# Reading a minibinder interface on an Rrf2 family regulator

The surface in question is a loop and its flanking helices on an Rrf2 family transcriptional regulator from the Terrabacteria group. The loop carries two adjacent acidic residues, and the helices offer a leucine, a tyrosine and another glutamate. A 63-residue minibinder lays two helices across this patch.

Target: MATKSQFAVAIHILTLLSLAADEAITSEYIGGSVNTNPVFIRRILGMLSRAGLVTSQPGVGGGWRLVREPTSISLLDVYRAIEDDRLLSLPHSTPNPDCLIGRNIQRTLTVYFGEAERAFEQALAQQTIAQVLETASEDTYSQKR

Starting binder: NSRDLQERIHRLMVEIRRYYLRLKELERNGEDDSPEYRRLLERKQELRAEMREVEAEFEAANQ

Structure prediction before any mutation:
């Protein structure tokens, strides 16, 4: 499972890159927006780069930008870029096979956990980075009267 | 200060994005050789240059 904050920070980064459109932005600016240390930001950018979601431009005026259109990047794509383990895990040790419950429990939970994971993945697949940018850019929270 | 510079960068990105989207619309309509397209592209490049200057100031302030 991804750390509790890595997935949210990855979405935040990709949303900023979506806002920047075809312009590259620096890890310093990203770090200022996320309000966290640049080492953590660059680590997440590395994961996103390996997943083919972002790329870096070296040199003065360089930085990071999206490789894919924001409308084509689902939150599930981002989750898979950050997390390579299952959402719900079974214990490492095998239960006692001489117990009826012990020999059947993990197979039973695999079915239930699979259903829960599919529902989780389906929910994330319905949202894109483009939708996150649109929603986060609305000035509904600071609307003046 | 550093907060003011970050806010300016954000506002510039929003404005640049508006130009970018309009330019893409013109491209889809086959109007990328029109006077409107050229004017918008020139304005976008001016904003990009301004954003780069503010980014350099922001980076210097956070060294």
């Amino acid at each position: 499972m991804a750390t509790k904050s890595q997935f949210a920070v990855a979405i935040h980064i990709l949303t900023l890159l979506s806002l920047a459109a075809d312009e590259a932005i620096t890890s310093e600016y990203i770090g200022g927006s996320v309000n966290t240390n640049p080492v953590f930001i660059r680590r997440i950018l590395g994961m996103l780069s390996r997943a083919g979601l972002v790329t870096s431009q070296p040199g003065v005026g360089g930085g990071w930008r999206l490789v894919r259109e924001p409308t084509s990047i689902s939150l599930l794509d981002v989750y898979r870029a950050i997390e390579d383990d299952r959402l719900l895990s079974l214990p490492h040790s095998t239960p006692n096979p001489d117990c009826l419950i012990g020999r059947n429990i993990q197979r039973t939970l695999t079915v239930y956990f699979g259903e829960a994971e599919r529902a989780f993945e389906q929910a994330l697949a319905q949202q894109t980075i483009a939708q996150v940018l649109e929603t986060a850019s609305e000035d509904t929270y600071s609307q003046k009267r | 200060n550093s907060r003011d510079l970050q806010e300016r960068i954000h506002r510039l990105m929003v404005e640049i994005r508006r130009y970018y989207l309009r330019l893409k619309e013109l491209e889809r309509n086959g109007e990328d050789d029109s006077p409107e397209y050229r004017r918008l592209l020139e304005r976008k490049q001016e904003l990009r240059a301004e954003m780069r200057e503010v980014e350099a100031e922001f980076e210097a302030a956070n060294q």

The structures here are computed, and every outcome comes from a prediction about the interface, with no affinity measured. Swaps always name binder residues. Each mutant is built on, and compared with, the best design so far, called the incumbent.

## 1. I16P

I16, in binder helix 1, only grazes target E23. Proline is expected to hurt badly, and no reliable binding pose emerges. Lacking a backbone NH, it probably disrupts the helix.

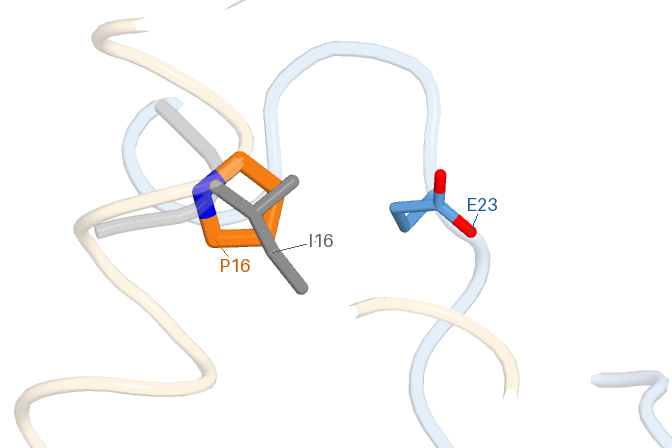
I16P near target E23, laid onto the earlier pose, with the old side chain gray, the new one orange and target residues blue. Here and below, any dashes link polar atoms that lie close in one sampled model; the text goes by what most predictions agree on, which may be fewer bonds.

## 2. K44Y

K44, in helix 2, forms salt bridges with target D22 and E23. With tyrosine, the mutant scores below the incumbent. Its placement becomes uncertain, plausibly because a neutral ring cannot balance those acids.

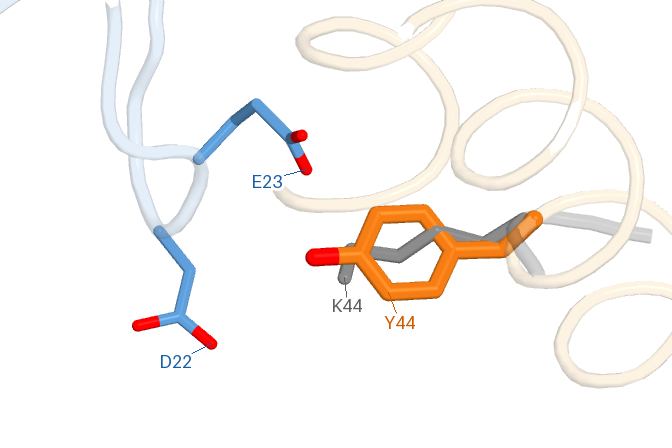
K44Y beside target D22 and E23.

## 3. E55Q

E55, in helix 2, brushes target A24 and I25. The modelled interface improves, making this the incumbent. Q55 hydrogen-bonds to the backbone of target A24 and T26 and rests against I25 and T26, while binder F58 gains contact with target Y29. The amide can donate hydrogen bonds where a carboxylate cannot, which likely suits the loop's backbone.

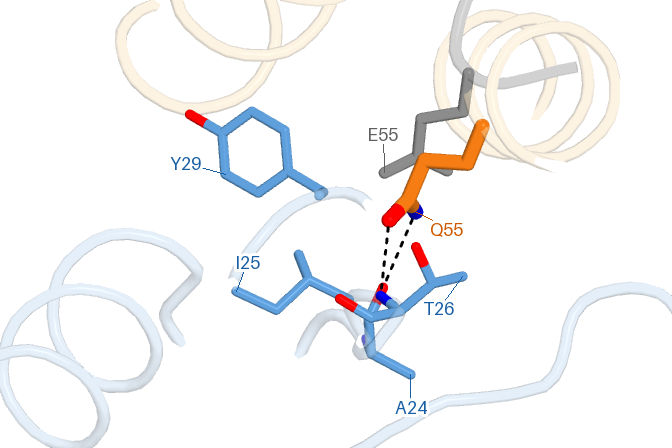
E55Q with target A24, I25, T26 and Y29.

## 4. I9Y and R48L

I9, in helix 1, leans on target Y29, and R48, in helix 2, makes a salt bridge with target E23. The modelled interaction gets much weaker. Both replacements still touch those partners, but the bridge disappears, as do Q55's contacts with target A24 and I25. Lost charge pairing may contribute, though the swaps cannot be separated here.

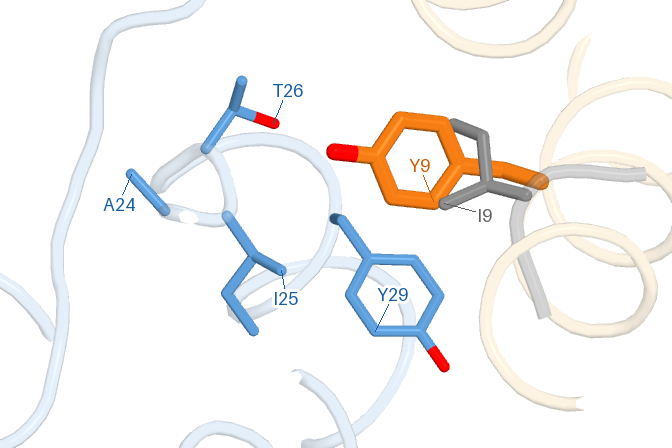
I9Y with target A24, I25, T26 and Y29.

## 5. H10F

H10, in helix 1, lightly touches target L19 and Y29. The score is essentially unchanged, so the incumbent stays. F10 settles against target L19, and binder Q6 moves its hydrogen bond from the backbone of target Y29 to that of G32, for no apparent net gain.

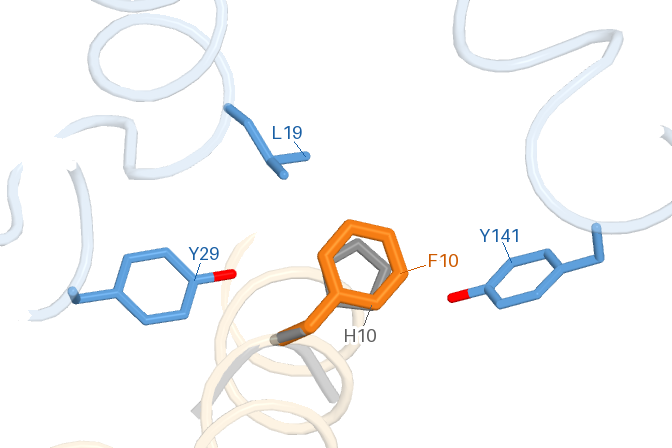
H10F with target L19, Y29 and Y141.

## 6. M13L and M51L

M13, in helix 1, nestles among target L19, A20, I25 and Y29; M51, in helix 2, lies against target E23. Together the swaps are expected to help, and both are kept. The leucines retain those partners, and binder R52 now reaches target G61. Leucine's lower flexibility might help, but neither swap can take the credit alone.

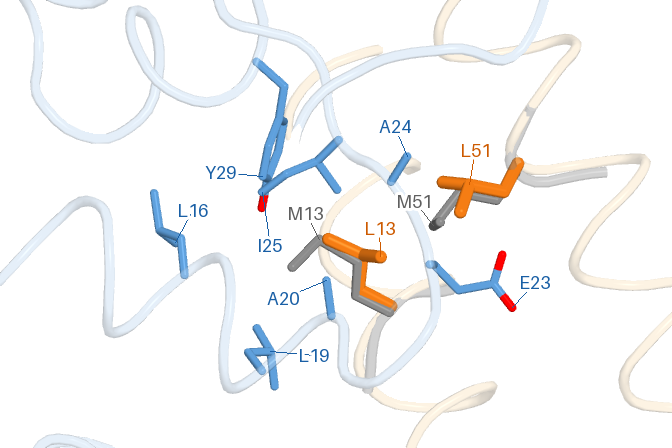
M13L and M51L with target L19, A20, E23, I25 and Y29.

## 7. H10F and R17H

H10 has only slight contacts, while R17, also in helix 1, touches target L19 and hydrogen-bonds to the backbone of S18. The modelled interface deteriorates. H17 bonds to the backbone of target L19 instead, and binder I16 and Q55 lose some packing. Since H10F was neutral earlier, suspicion falls on the shorter side chain at 17.

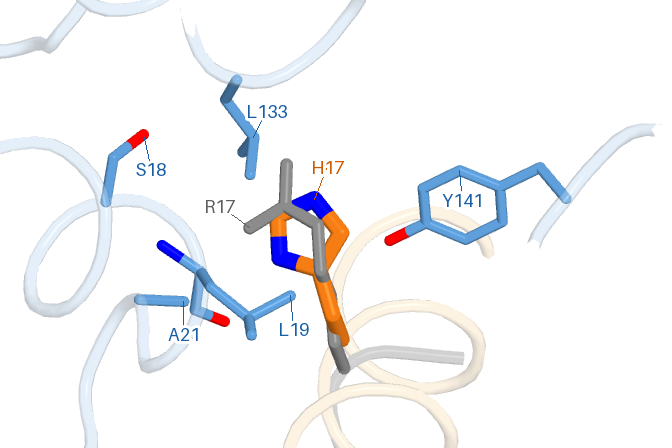
R17H with target S18, L19, L133 and Y141.

## 8. I9F and F58Y

I9 contacts target Y29, and F58, in helix 2, rests on target E28 and Y29. This pair scores below the incumbent. Both rings keep those partners and F9 adds target I25, yet Q55 loses both hydrogen bonds to the target backbone. Extra bulk may shift the binder off the loop.

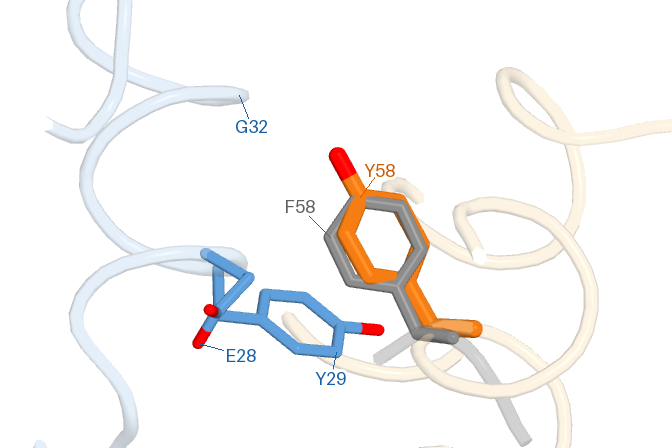
F58Y with target E28, Y29 and G32.

## 9. R48Y and Q55W

R48 pairs with target E23, and Q55 grips the backbone of target A24 and T26. The predicted interaction gets far weaker, with no trustworthy pose. Replacing two polar anchors with bulky rings probably costs both charge pairing and fit.

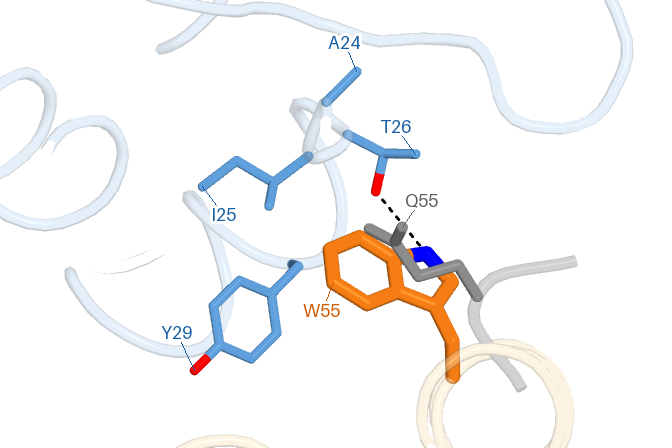
Q55W with target A24, I25, T26 and Y29.

## 10. F58L and E59A

F58 lies on target E28 and Y29, while its neighbor E59 holds a negative charge close to that same E28. The modelled interaction gets stronger, and both swaps join the incumbent. L58 and A59 preserve the packing, and Q55 adds another hydrogen bond to target T26. Relief of repulsion is a likely contributor, though the smaller leucine may also fit better.

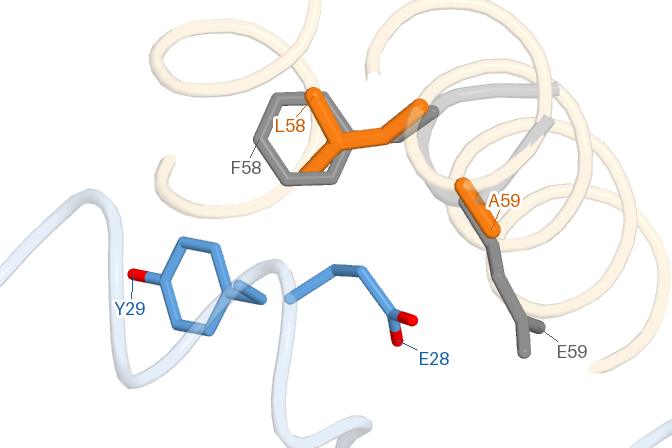
F58L and E59A with target E28 and Y29.

## 11. R18G and E57A

Neither R18 in helix 1 nor E57 in helix 2 touches the target consistently. The mutant scores about level with the incumbent and is not kept. Its new residues also make no steady contact, which probably explains the indifference.

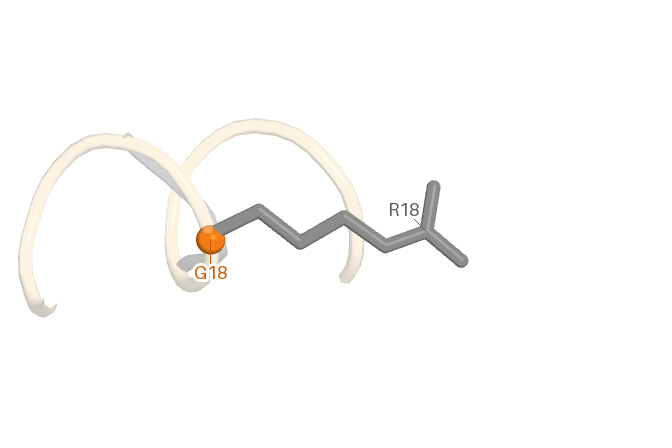
R18G, with no target residue close enough to draw.

## 12. R48L

In the incumbent, R48 bridges both target D22 and E23. Leucine alone is expected to hurt. It still touches E23 but forms no salt bridges, and binder I16, L51 and Q55 each lose a contact. Arginine seems to hold the loop against its neighbors.

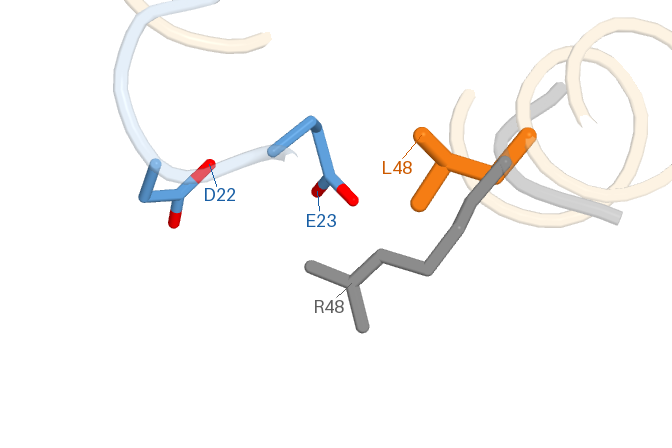
R48L beside target D22 and E23.

## 13. L51M and Q55T

L51 sits against target E23, and Q55 hydrogen-bonds to target A24 and T26. The modelled interface gets worse. M51 keeps its partner, but T55 merely touches target T26, and R48 loses its bridge to target D22. Threonine is probably too short for glutamine's bonds, although the methionine may share the blame.

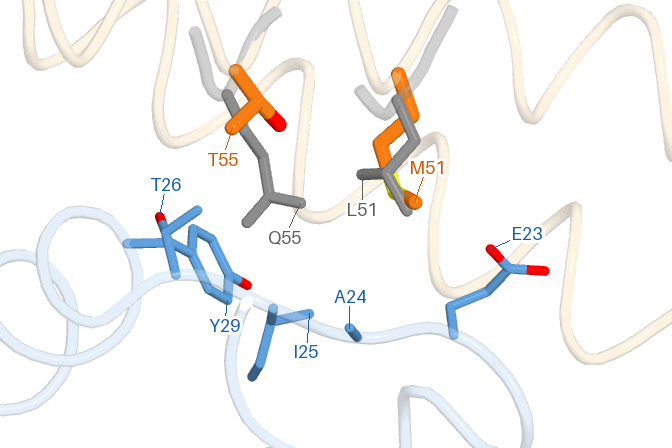
Q55T and L51M with target E23, A24, I25, T26 and Y29.

## 14. L13V and Y20W

L13 contacts target L19, A20, I25 and Y29; Y20, also in helix 1, covers target A21 and D22. The modelled interaction holds steady, and the incumbent remains. V13 lets go of target I25 and Y29, and W20 of D22. New hydrogen bonds, from binder H10 to target Y29 and binder R17 to the backbone of target L19, may compensate.

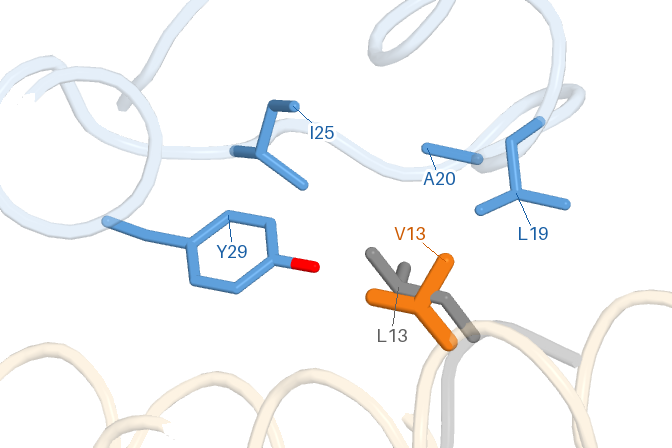
L13V with target L19, A20, I25 and Y29.

## 15. R17F and R52H

R17 bonds to the backbone of target S18 and touches L19, while R52, in helix 2, meets target G61. The mutant scores below the incumbent. F17 adds contact with target L133 and H52 with V60, but the S18 bond and R48's bridge to target D22 vanish. The added packing apparently cannot repay the polar losses.

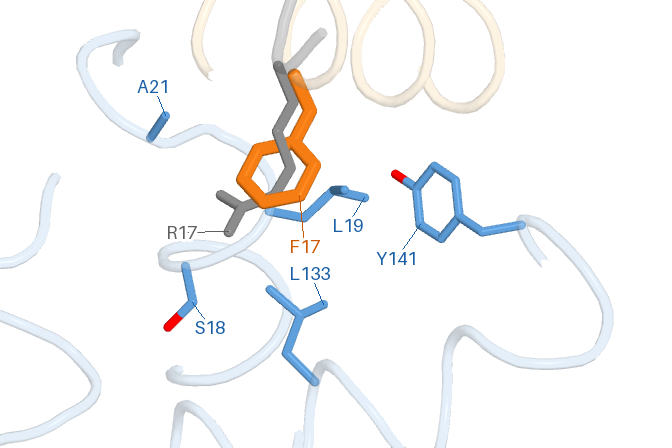
R17F with target S18, L19, L133 and Y141.

## 16. R48E

This swap reverses the charge of R48, the partner of target D22 and E23. The modelled interaction weakens. E48 still touches E23 but puts a negative charge beside both acids, presumably turning attraction into repulsion.

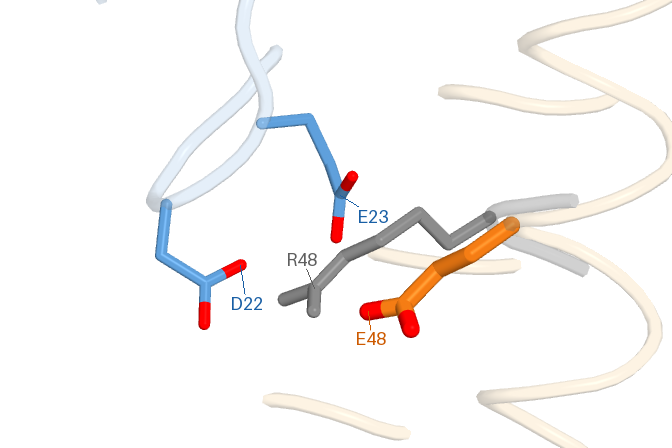
R48E beside target D22 and E23.

## 17. R48Y and A59D

R48 bridges the loop's acids, and A59 touches target E28. The modelled interface deteriorates sharply. Y48 contacts target E23 without salt bridges, D59 places like charge near target E28, and binder I16 and L51 lose E23. Both swaps plausibly worsen the charge match.

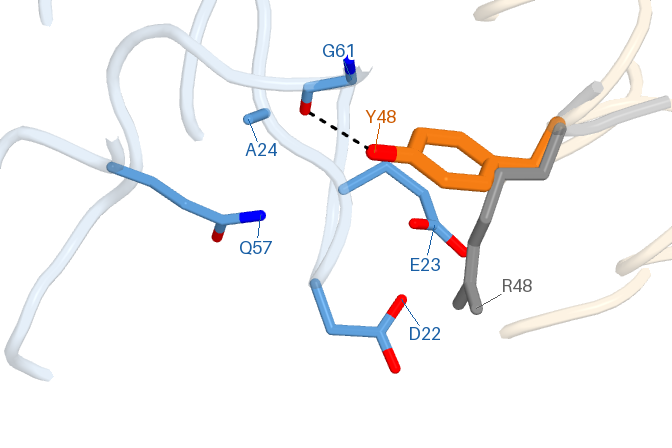
R48Y with target D22, E23, A24, Q57 and G61.

## 18. L58Y

L58 rests against target E28 and Y29. Tyrosine is expected to hurt. It keeps both partners, but binder Q6 loses its hydrogen bond to the backbone of target Y29 and its contact with G32. As may have happened in mutant 8, the large polar ring seems to disturb nearby contacts.

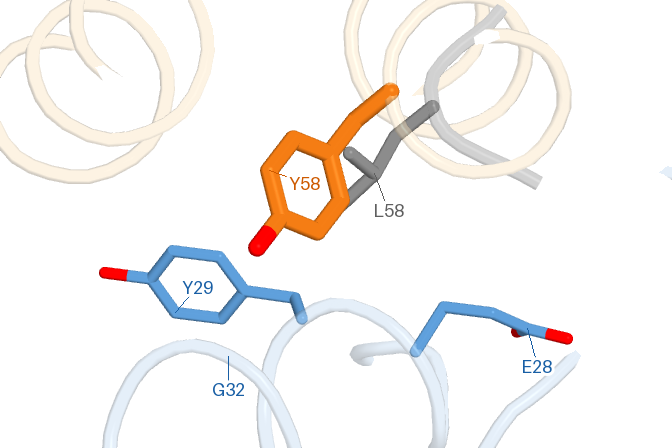
L58Y with target E28, Y29 and G32.

## What this target wants

The overall best is mutant 10, carrying M13L, M51L, E55Q, F58L and E59A. It scores far above the start, with a confidently predicted interface.

Final binder: NSRDLQERIHRLLVEIRRYYLRLKELERNGEDDSPEYRRLLERKQELRAELREVQAELAAANQ

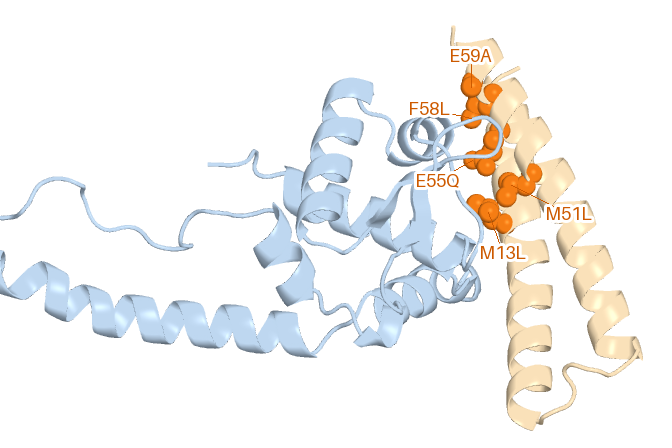
The final complex, with the target pale blue, the binder pale orange and side chains that differ from the start as orange spheres.

The predictions favor positive side chains at binder positions 44 and 48, facing target D22 and E23, and glutamine at 55 to hydrogen-bond with the backbone of target A24 and T26. They also favor keeping binder R17, which reaches the backbone of target S18.

Around these polar anchors, the preferred designs use modest aliphatic side chains: binder I9, L13 and L58 around target Y29, L51 against target E23, and an uncharged A59 beside target E28. Several of these were only changed in pairs, so their individual worth is less certain.

The models argue against acids facing the target's acids, proline within helix 1, tyrosine at 58, and trading salt bridges or hydrogen bonds for aromatic bulk.